# A nanobody against a DUF4286 family protein

The surface this nanobody covers is mostly loop, with one helix contributing a methionine. It belongs to a DUF4286 family protein from Alphaproteobacteria and mixes hydrophobic side chains with exposed backbone and small polar groups. Every structure and binding effect described here is predicted, and none has been measured.

Target: MAEYKLLVLSNPVDGQDEEFNHWYDTVHLPDVLAVDGVVGAERFRLLSGDRWRYLAIYSLECDDPASVEAELMARAGTERMQMSAAFNLSDFFMGSAQSLAPYRPA

Starting nanobody: EVQLVESGGGLVQPGGSLRLSCAASGGLSGIPAIGWFRQAPGKEREFVAAINLRYGITAYADSVKGRFTISADNSKNTAYLQMNSLKPEDTAVYYCAKEENGEPVDWGQGTLVTVSS

Backbone model:
Amino acid sequence: MAEYKLLVLSNPVDGQDEEFNHWYDTVHLPDVLAVDGVVGAERFRLLSGDRWRYLAIYSLECDDPASVEAELMARAGTERMQMSAAFNLSDFFMGSAQSLAPYRPA
Amino acid sequence: EVQLVESGGGLVQPGGSLRLSCAASGGLSGIPAIGWFRQAPGKEREFVAAINLRYGITAYADSVKGRFTISADNSKNTAYLQMNSLKPEDTAVYYCAKEENGEPVDWGQGTLVTVSS
């Protein structure tokens, strides 16, 4: 079992930031954390760039992050993980990552 | 130019079913998402359902959850809206559109659905 991060960059539908963030925080994060292997989450509002406004970083503890991604995708849009009409389905990024090495100044 | 053509509308009794089709003349390749919208007389056009074409992820308006199902068949270059348990409140002209940044673009011409006893 190893540690990974799952990154989701996304946008609300224009003018629906409030509904998007409310759904994300109160419905979506709990549904994502219910997937085996997802052990933490933090959300960010991007301060620069113009393609995506929000980032979610999930901490994974699992043998195979592709299996966690596959389960997440299989649930999304179903009763187990209902998507909001405020989530822009036409433009988002999802990808997992492994730490190469943490760096800290001496 | 992408052209979307809706079909499948008609007159149906309450409780009935219809399946709408949204045929893409240039194919579904390269289209991020397809959405269905509807406009009842005297009302603003409202969101019904959407599907992300890469992953198959769907979203629905609360008023249609559990009754309507959106799907896509890339081999037929067509998206579908299966409408079950239809109610008079579902009466509207139904449109499909390519969704870009959460905004519908490249609308079809619309297909009329009338639910009447």

Numbering runs sequentially along each chain, without an antibody scheme. At the start, the binder's CDR2 covers target Met73, Ala76, Met83, Leu89 and Phe92. CDR1 meets target Ser90, CDR3 reaches Asn88 and Ser90, and the framework touches Gln82 and Ala85.

Each round mutates the binder and is compared with the working design, the best so far.

## The loops around target Ser90 and Leu89

Q: What do Pro32Ser in CDR1 and Thr58Ser in CDR2 do?

A: The variant ranks about level and is not kept. Ser32 rests against target Ser90 as proline does, and Ser58 preserves the hydrogen bond to the backbone of target Gly77. Threonine's methyl group seems dispensable.

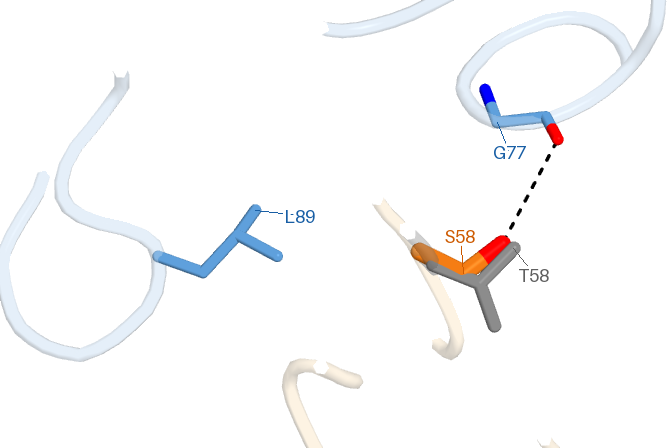
Thr58Ser near target Gly77 and Leu89, with the old side chain gray, the new one orange and target residues blue. Here and below, any dashes link polar atoms that lie close in one sampled model; the description keeps to bonds found in a majority of the models.

Q: How do Asn101Glu and Gly102Ser in CDR3 fare?

A: They come out even in the prediction, so the working design stands. Both original residues make backbone hydrogen bonds to target Asn88 and Ser90, while their replacements only graze the target. Those bonds may therefore contribute little.

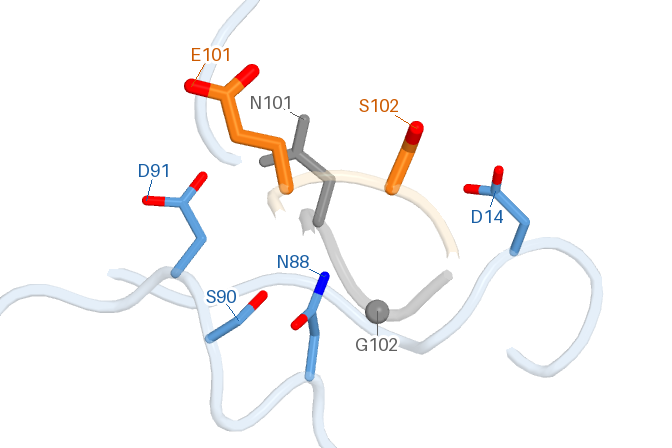
Asn101Glu and Gly102Ser near target Asp14, Asn88, Ser90 and Asp91, with the old binder overlaid on the new pose.

Q: What follows from Ser29Phe and Pro32Arg in CDR1, with Glu99Ile and Asn101Tyr in CDR3?

A: This variant ranks worse. Three of the replaced residues lie by target Ser90, and the new design cannot be placed reliably. Added bulk might crowd that area, but no single mutation can be blamed.

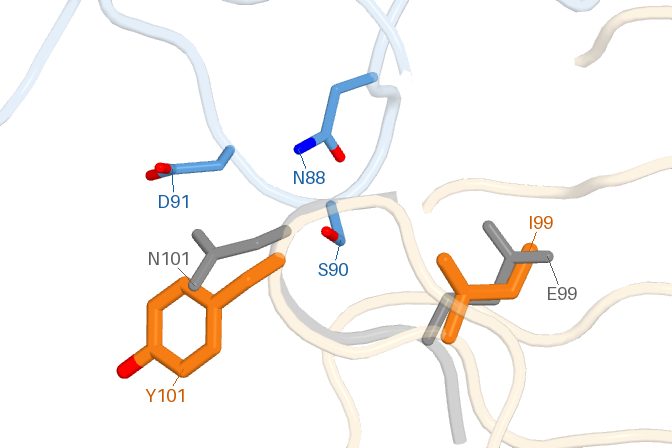
Glu99Ile and Asn101Tyr with target Asn88, Ser90 and Asp91.

Q: What about Asn52Ile in CDR2, with Glu100Phe, Asn101His and Gly102Ala?

A: The set comes out far behind in the prediction, with its position on the target uncertain. Asn52 hydrogen-bonds to the backbone of target Leu89 and touches Leu89 and Phe92. Isoleucine's side chain cannot make that bond, one possible cost among four changes.

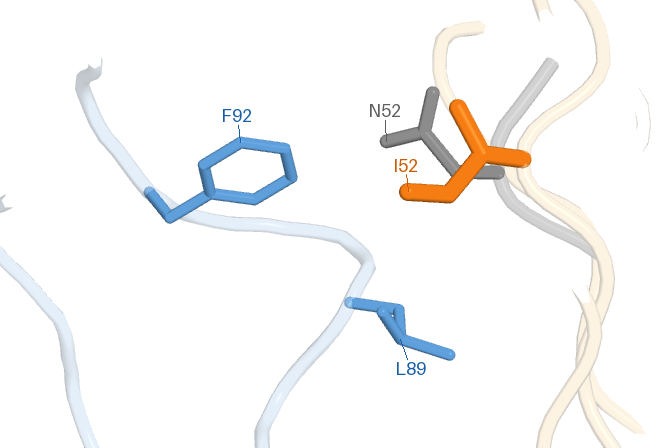
Asn52Ile beside target Leu89 and Phe92.

Q: How does Tyr55Leu in CDR2 do alongside Glu100Asp, Asn101Tyr and Gly102Lys?

A: It ranks far worse, and no dependable binding mode emerges. Tyr55 lies against target Met73 and Phe92, partners well suited to an aromatic ring. Leucine may cover them less well, though the CDR3 changes could also be responsible.

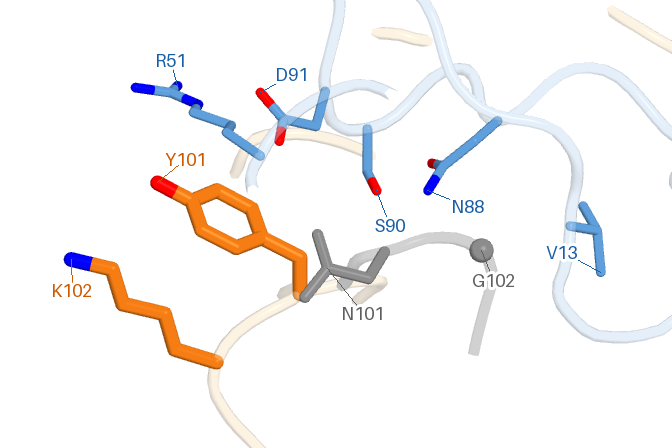
Asn101Tyr and Gly102Lys overlaid on the earlier pose, near target Val13, Arg51, Asn88, Ser90 and Asp91.

Q: And Asn52Tyr and Ile57Leu in CDR2, with Asn101Asp and Gly102Arg?

A: The prediction puts this variant far behind and leaves its docking unresolved. Tyrosine replaces the compact amide bonded to target Leu89, while leucine reshapes the side chain nestled among target Met73, Ala76 and Leu89. Either could spoil a close fit, as could the new CDR3 charges.

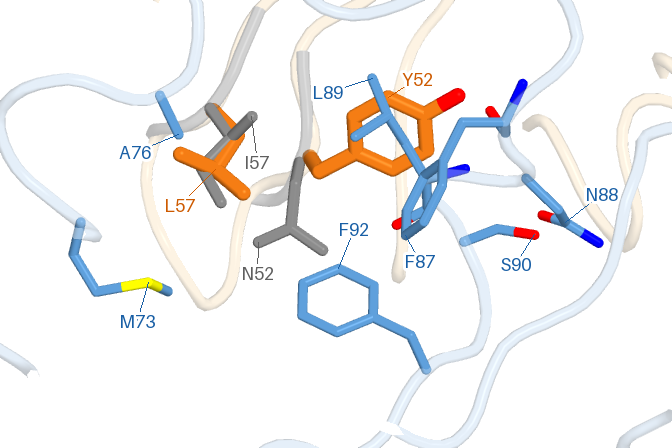
Asn52Tyr and Ile57Leu overlaid on the earlier pose, near target Met73, Ala76, Leu89 and Phe92.

Q: What happens with Ala33Leu in CDR1 and Gly102Ala in CDR3?

A: The pair ranks far worse and has no trustworthy placement. Ala33 sits against target Ser90, where leucine may not fit. Since position 102 accepts serine in round 2, Ala33Leu is the likelier cause, although it is not tested alone.

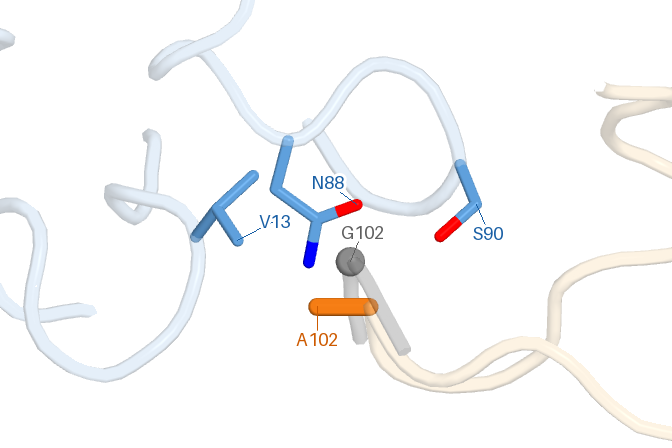
Gly102Ala near target Val13, Asn88 and Ser90.

Q: What is the effect of Glu99Pro and Val105Asp in CDR3?

A: The variant ranks better and becomes the working design. Like the glutamate before it, Pro99 hardly meets the target, and position 105 has no steady contact either way. The changes appear nearby: binder Glu100 gains a hydrogen bond to target Ser90, and binder Ala33 reaches target Leu89.

Meanwhile, binder Gly102 loses both backbone bonds and Asn101 loses its bond to target Ser90. Proline restricts backbone motion and may favor a different loop shape, but Asp105 could share the credit.

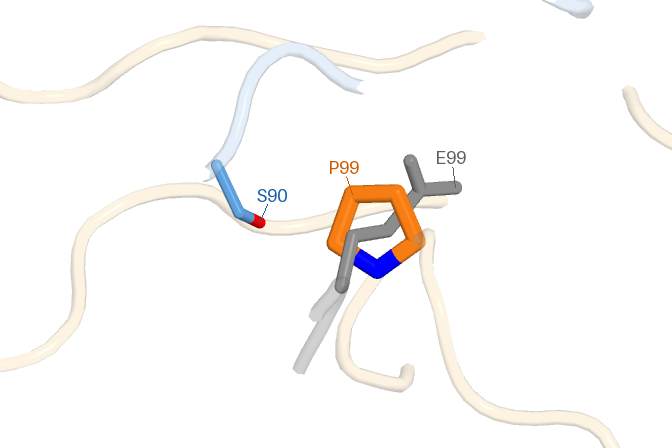
Glu99Pro near target Ser90, with the old binder overlaid on the new pose.

## The CDR2 face and neighboring CDR1

Q: Where do Ile57Phe and Ala59Ser in CDR2 leave the design?

A: Far behind in the prediction, with no reliable fit to the target. Ile57 contacts target Met73, Ala76 and Leu89, and Ala59 contacts Met83. A ring may be too large for the first site, and a hydroxyl too polar for the second.

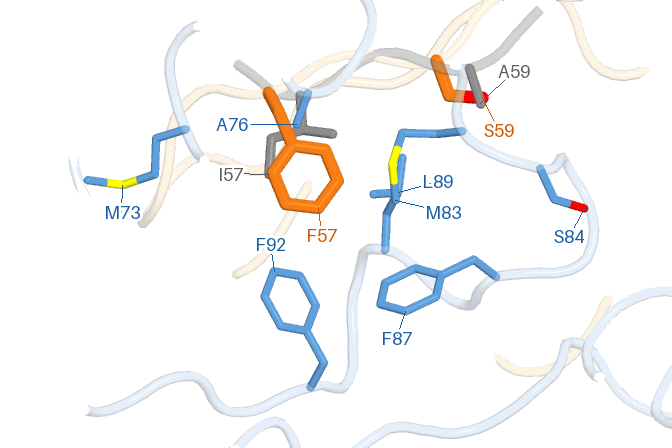
Ile57Phe and Ala59Ser among target Met73, Ala76, Met83, Leu89 and Phe92.

Q: What do Ile31Leu and Ile34Val in CDR1 change?

A: The ranking holds about steady, and they are set aside. Neither position has a lasting target contact before or after, and both remain hydrophobic.

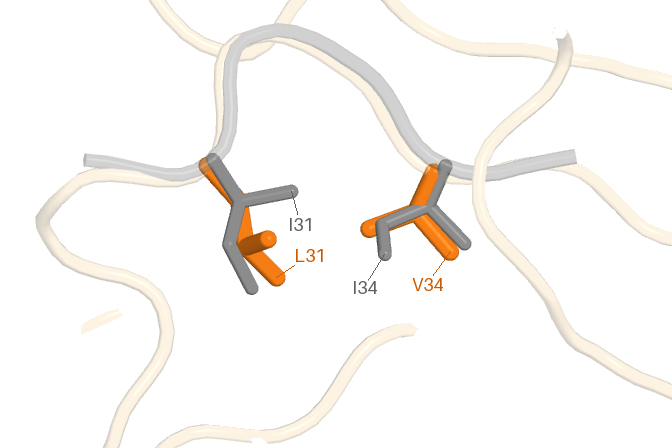
Ile31Leu and Ile34Val, with no target residue close enough to draw.

Q: What if Ile31Leu is paired with Pro32Ser?

A: The prediction is roughly a tie, leaving the working design in place. Leu31 stays clear of the target. Ser32 keeps proline's contact with target Ser90 and adds a hydrogen bond to its backbone. That bond may merely replace one to water.

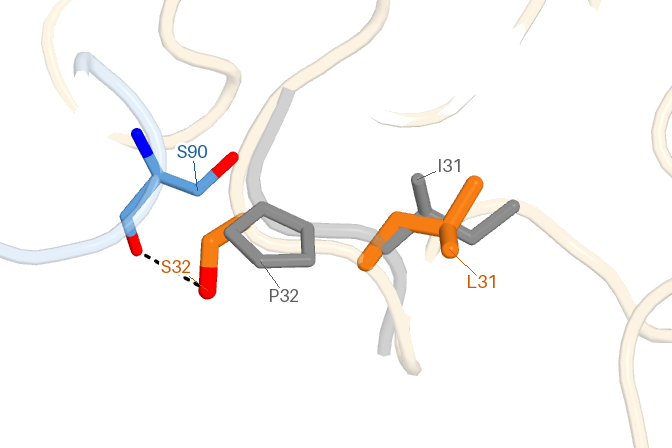
Ile31Leu and Pro32Ser near target Ser90.

Q: How do Pro32Lys in CDR1 and Tyr55Ile in CDR2 compare?

A: They rank far worse, and the modelled complex is uncertain. A long, charged side chain replaces the proline by target Ser90, and the ring against target Met73 and Phe92 is removed. Either change might be costly.

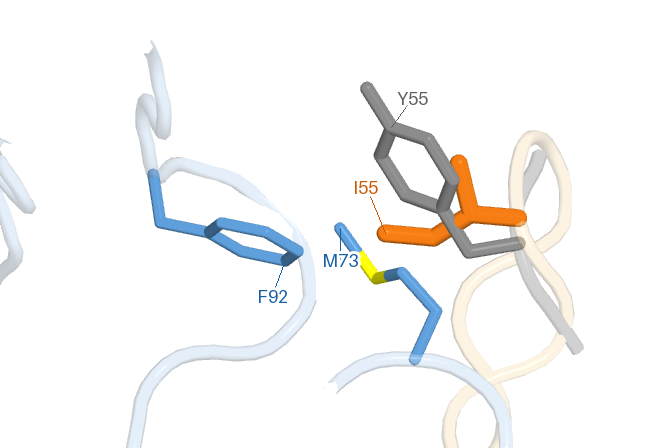
Tyr55Ile beside target Met73 and Phe92.

## The edges near target Gly77, Ser90 and Val13

Q: What comes of Thr58Leu in CDR2 with Pro99Thr in CDR3?

A: This pair comes out behind in the prediction. Leu58 loses the hydrogen bond to target Gly77 and only skims the surface. Thr99 makes a backbone bond to target Ser90, but both contacts gained in round 8 disappear.

Binder Asn101 and Gly102 bond to target Asn88, and binder Glu103 sits near the like-charged target Asp14, as at the start. CDR3 appears to slip back toward its earlier arrangement.

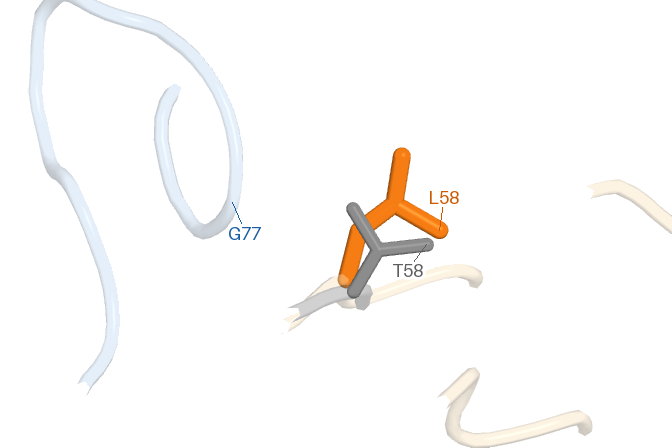
Thr58Leu beside target Gly77.

Q: What about Gly30Glu and Pro32Gly in CDR1, with Pro99Leu and Glu100Asp in CDR3?

A: The variant ranks worse. Glu30 makes no steady contact, Gly32 gives up proline's contact with target Ser90, and Leu99 only brushes that serine. Asp100, one carbon shorter than glutamate, loses the hydrogen bond to it.

Binder Ala33 also leaves target Leu89, while backbone bonds form from binder positions 101 and 102. As in round 13, this pattern accompanies the removal of Pro99, suggesting that proline sets the loop's shape.

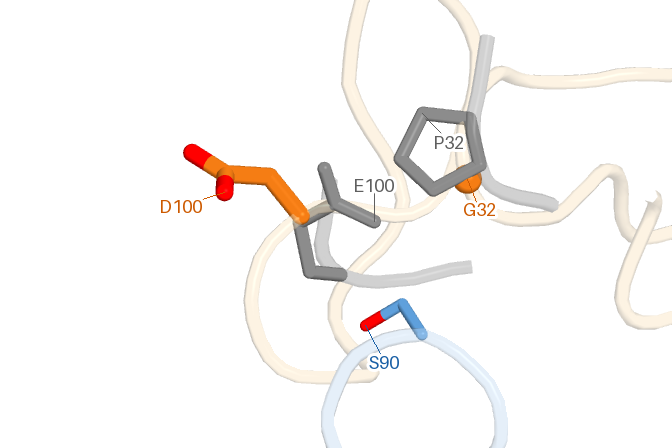
Pro32Gly and Glu100Asp near target Ser90, with the old binder overlaid on the new pose.

Q: How do Gly30Asp, Ile31Leu and Ile34Val in CDR1 fare with Gly102Asn in CDR3?

A: They come out ahead in the prediction, and all four join the working design. The CDR1 positions still have no steady target contact, while Asn102 lightly touches target Val13 and Asp14, which glycine does not. The neutral result in round 10 points toward Asp30 or Asn102, but such faint contacts do not explain the gain.

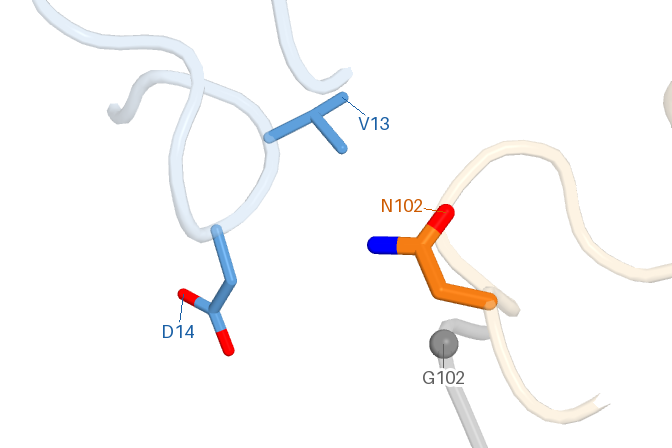
Gly102Asn near target Val13 and Asp14.

Q: What results from Pro32Glu in CDR1 and Tyr55Gln in CDR2?

A: The design ranks far worse. Glu32 still meets target Ser90, and Gln55 still meets target Met73 and Phe92, so the contacts alone do not explain it. A polar amide may be a poor substitute for the ring, or the new charge may be unwelcome.

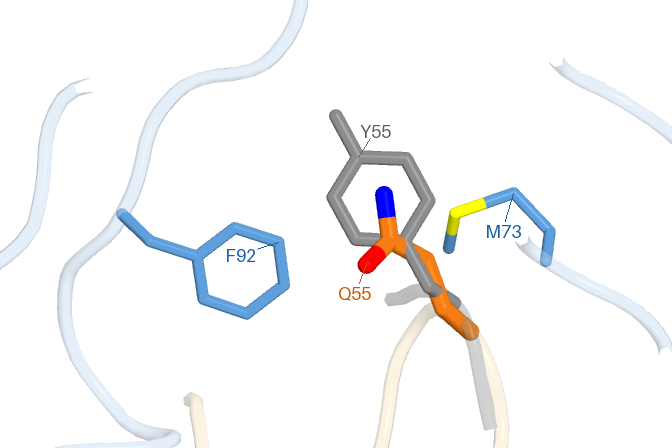
Tyr55Gln beside target Met73 and Phe92.

Q: What do Ile51Leu in CDR2 and Asn102Tyr in CDR3 do?

A: The variant ranks better, and both are kept. Position 51 only grazes target Leu89 with either side chain. Tyr102 settles against target Val13, which asparagine merely brushes, and binder Glu100 gains contact with target Asn88. Covering valine with a ring plausibly helps, though Leu51 may contribute.

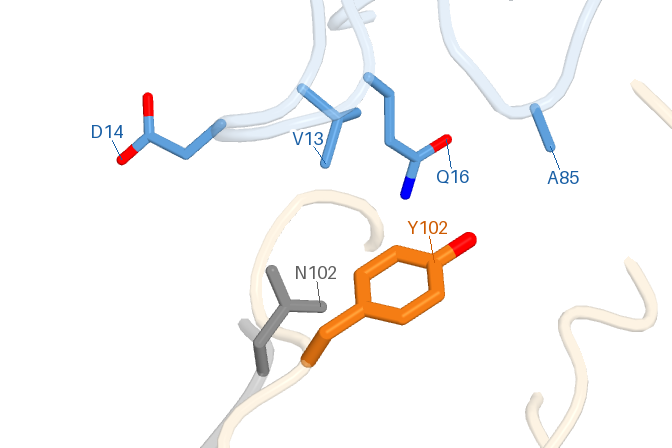
Asn102Tyr near target Val13, Asp14, Gln16 and Ala85.

## The whole interface

The round 17 design is the overall best. It ranks far better than the start and has a confidently predicted interface. It carries Gly30Asp, Ile31Leu, Ile34Val, Ile51Leu, Glu99Pro, Gly102Tyr and Val105Asp.

Final nanobody: EVQLVESGGGLVQPGGSLRLSCAASGGLSDLPAVGWFRQAPGKEREFVAALNLRYGITAYADSVKGRFTISADNSKNTAYLQMNSLKPEDTAVYYCAKPENYEPDDWGQGTLVTVSS

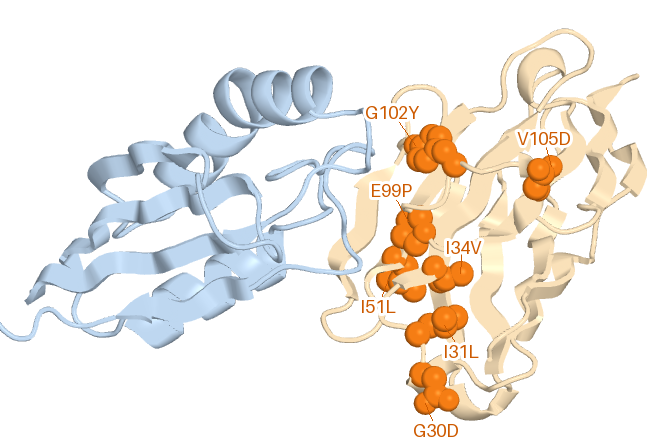
The final complex, with the target pale blue, the binder pale orange and side chains that differ from the start as orange spheres.

## What this target wants

The predictions favor keeping the starting CDR2 contacts: aromatic Tyr55 against target Met73 and Phe92, branched Ile57 among Met73, Ala76 and Leu89, and small Ala59 against Met83. They also favor side chains that bond to target backbone, with Asn52 for Leu89 and threonine or serine at 58 for Gly77. Framework Phe47 and Lys65 meet target Ala85 and Gln82, but are never varied.

Around target Ser90, the favored binder residues are proline or serine at 32, alanine at 33 and glutamate at 100, apparently supported by Pro99. Tyrosine at 102 extends the interface to target Val13.

The changes to avoid are bulk or charge at 32, bulk at 33 or 57, hydrophobic replacements at 52 or 58, and loss of Tyr55 or Pro99. Each is tested only alongside other mutations, so these cautions remain inferences.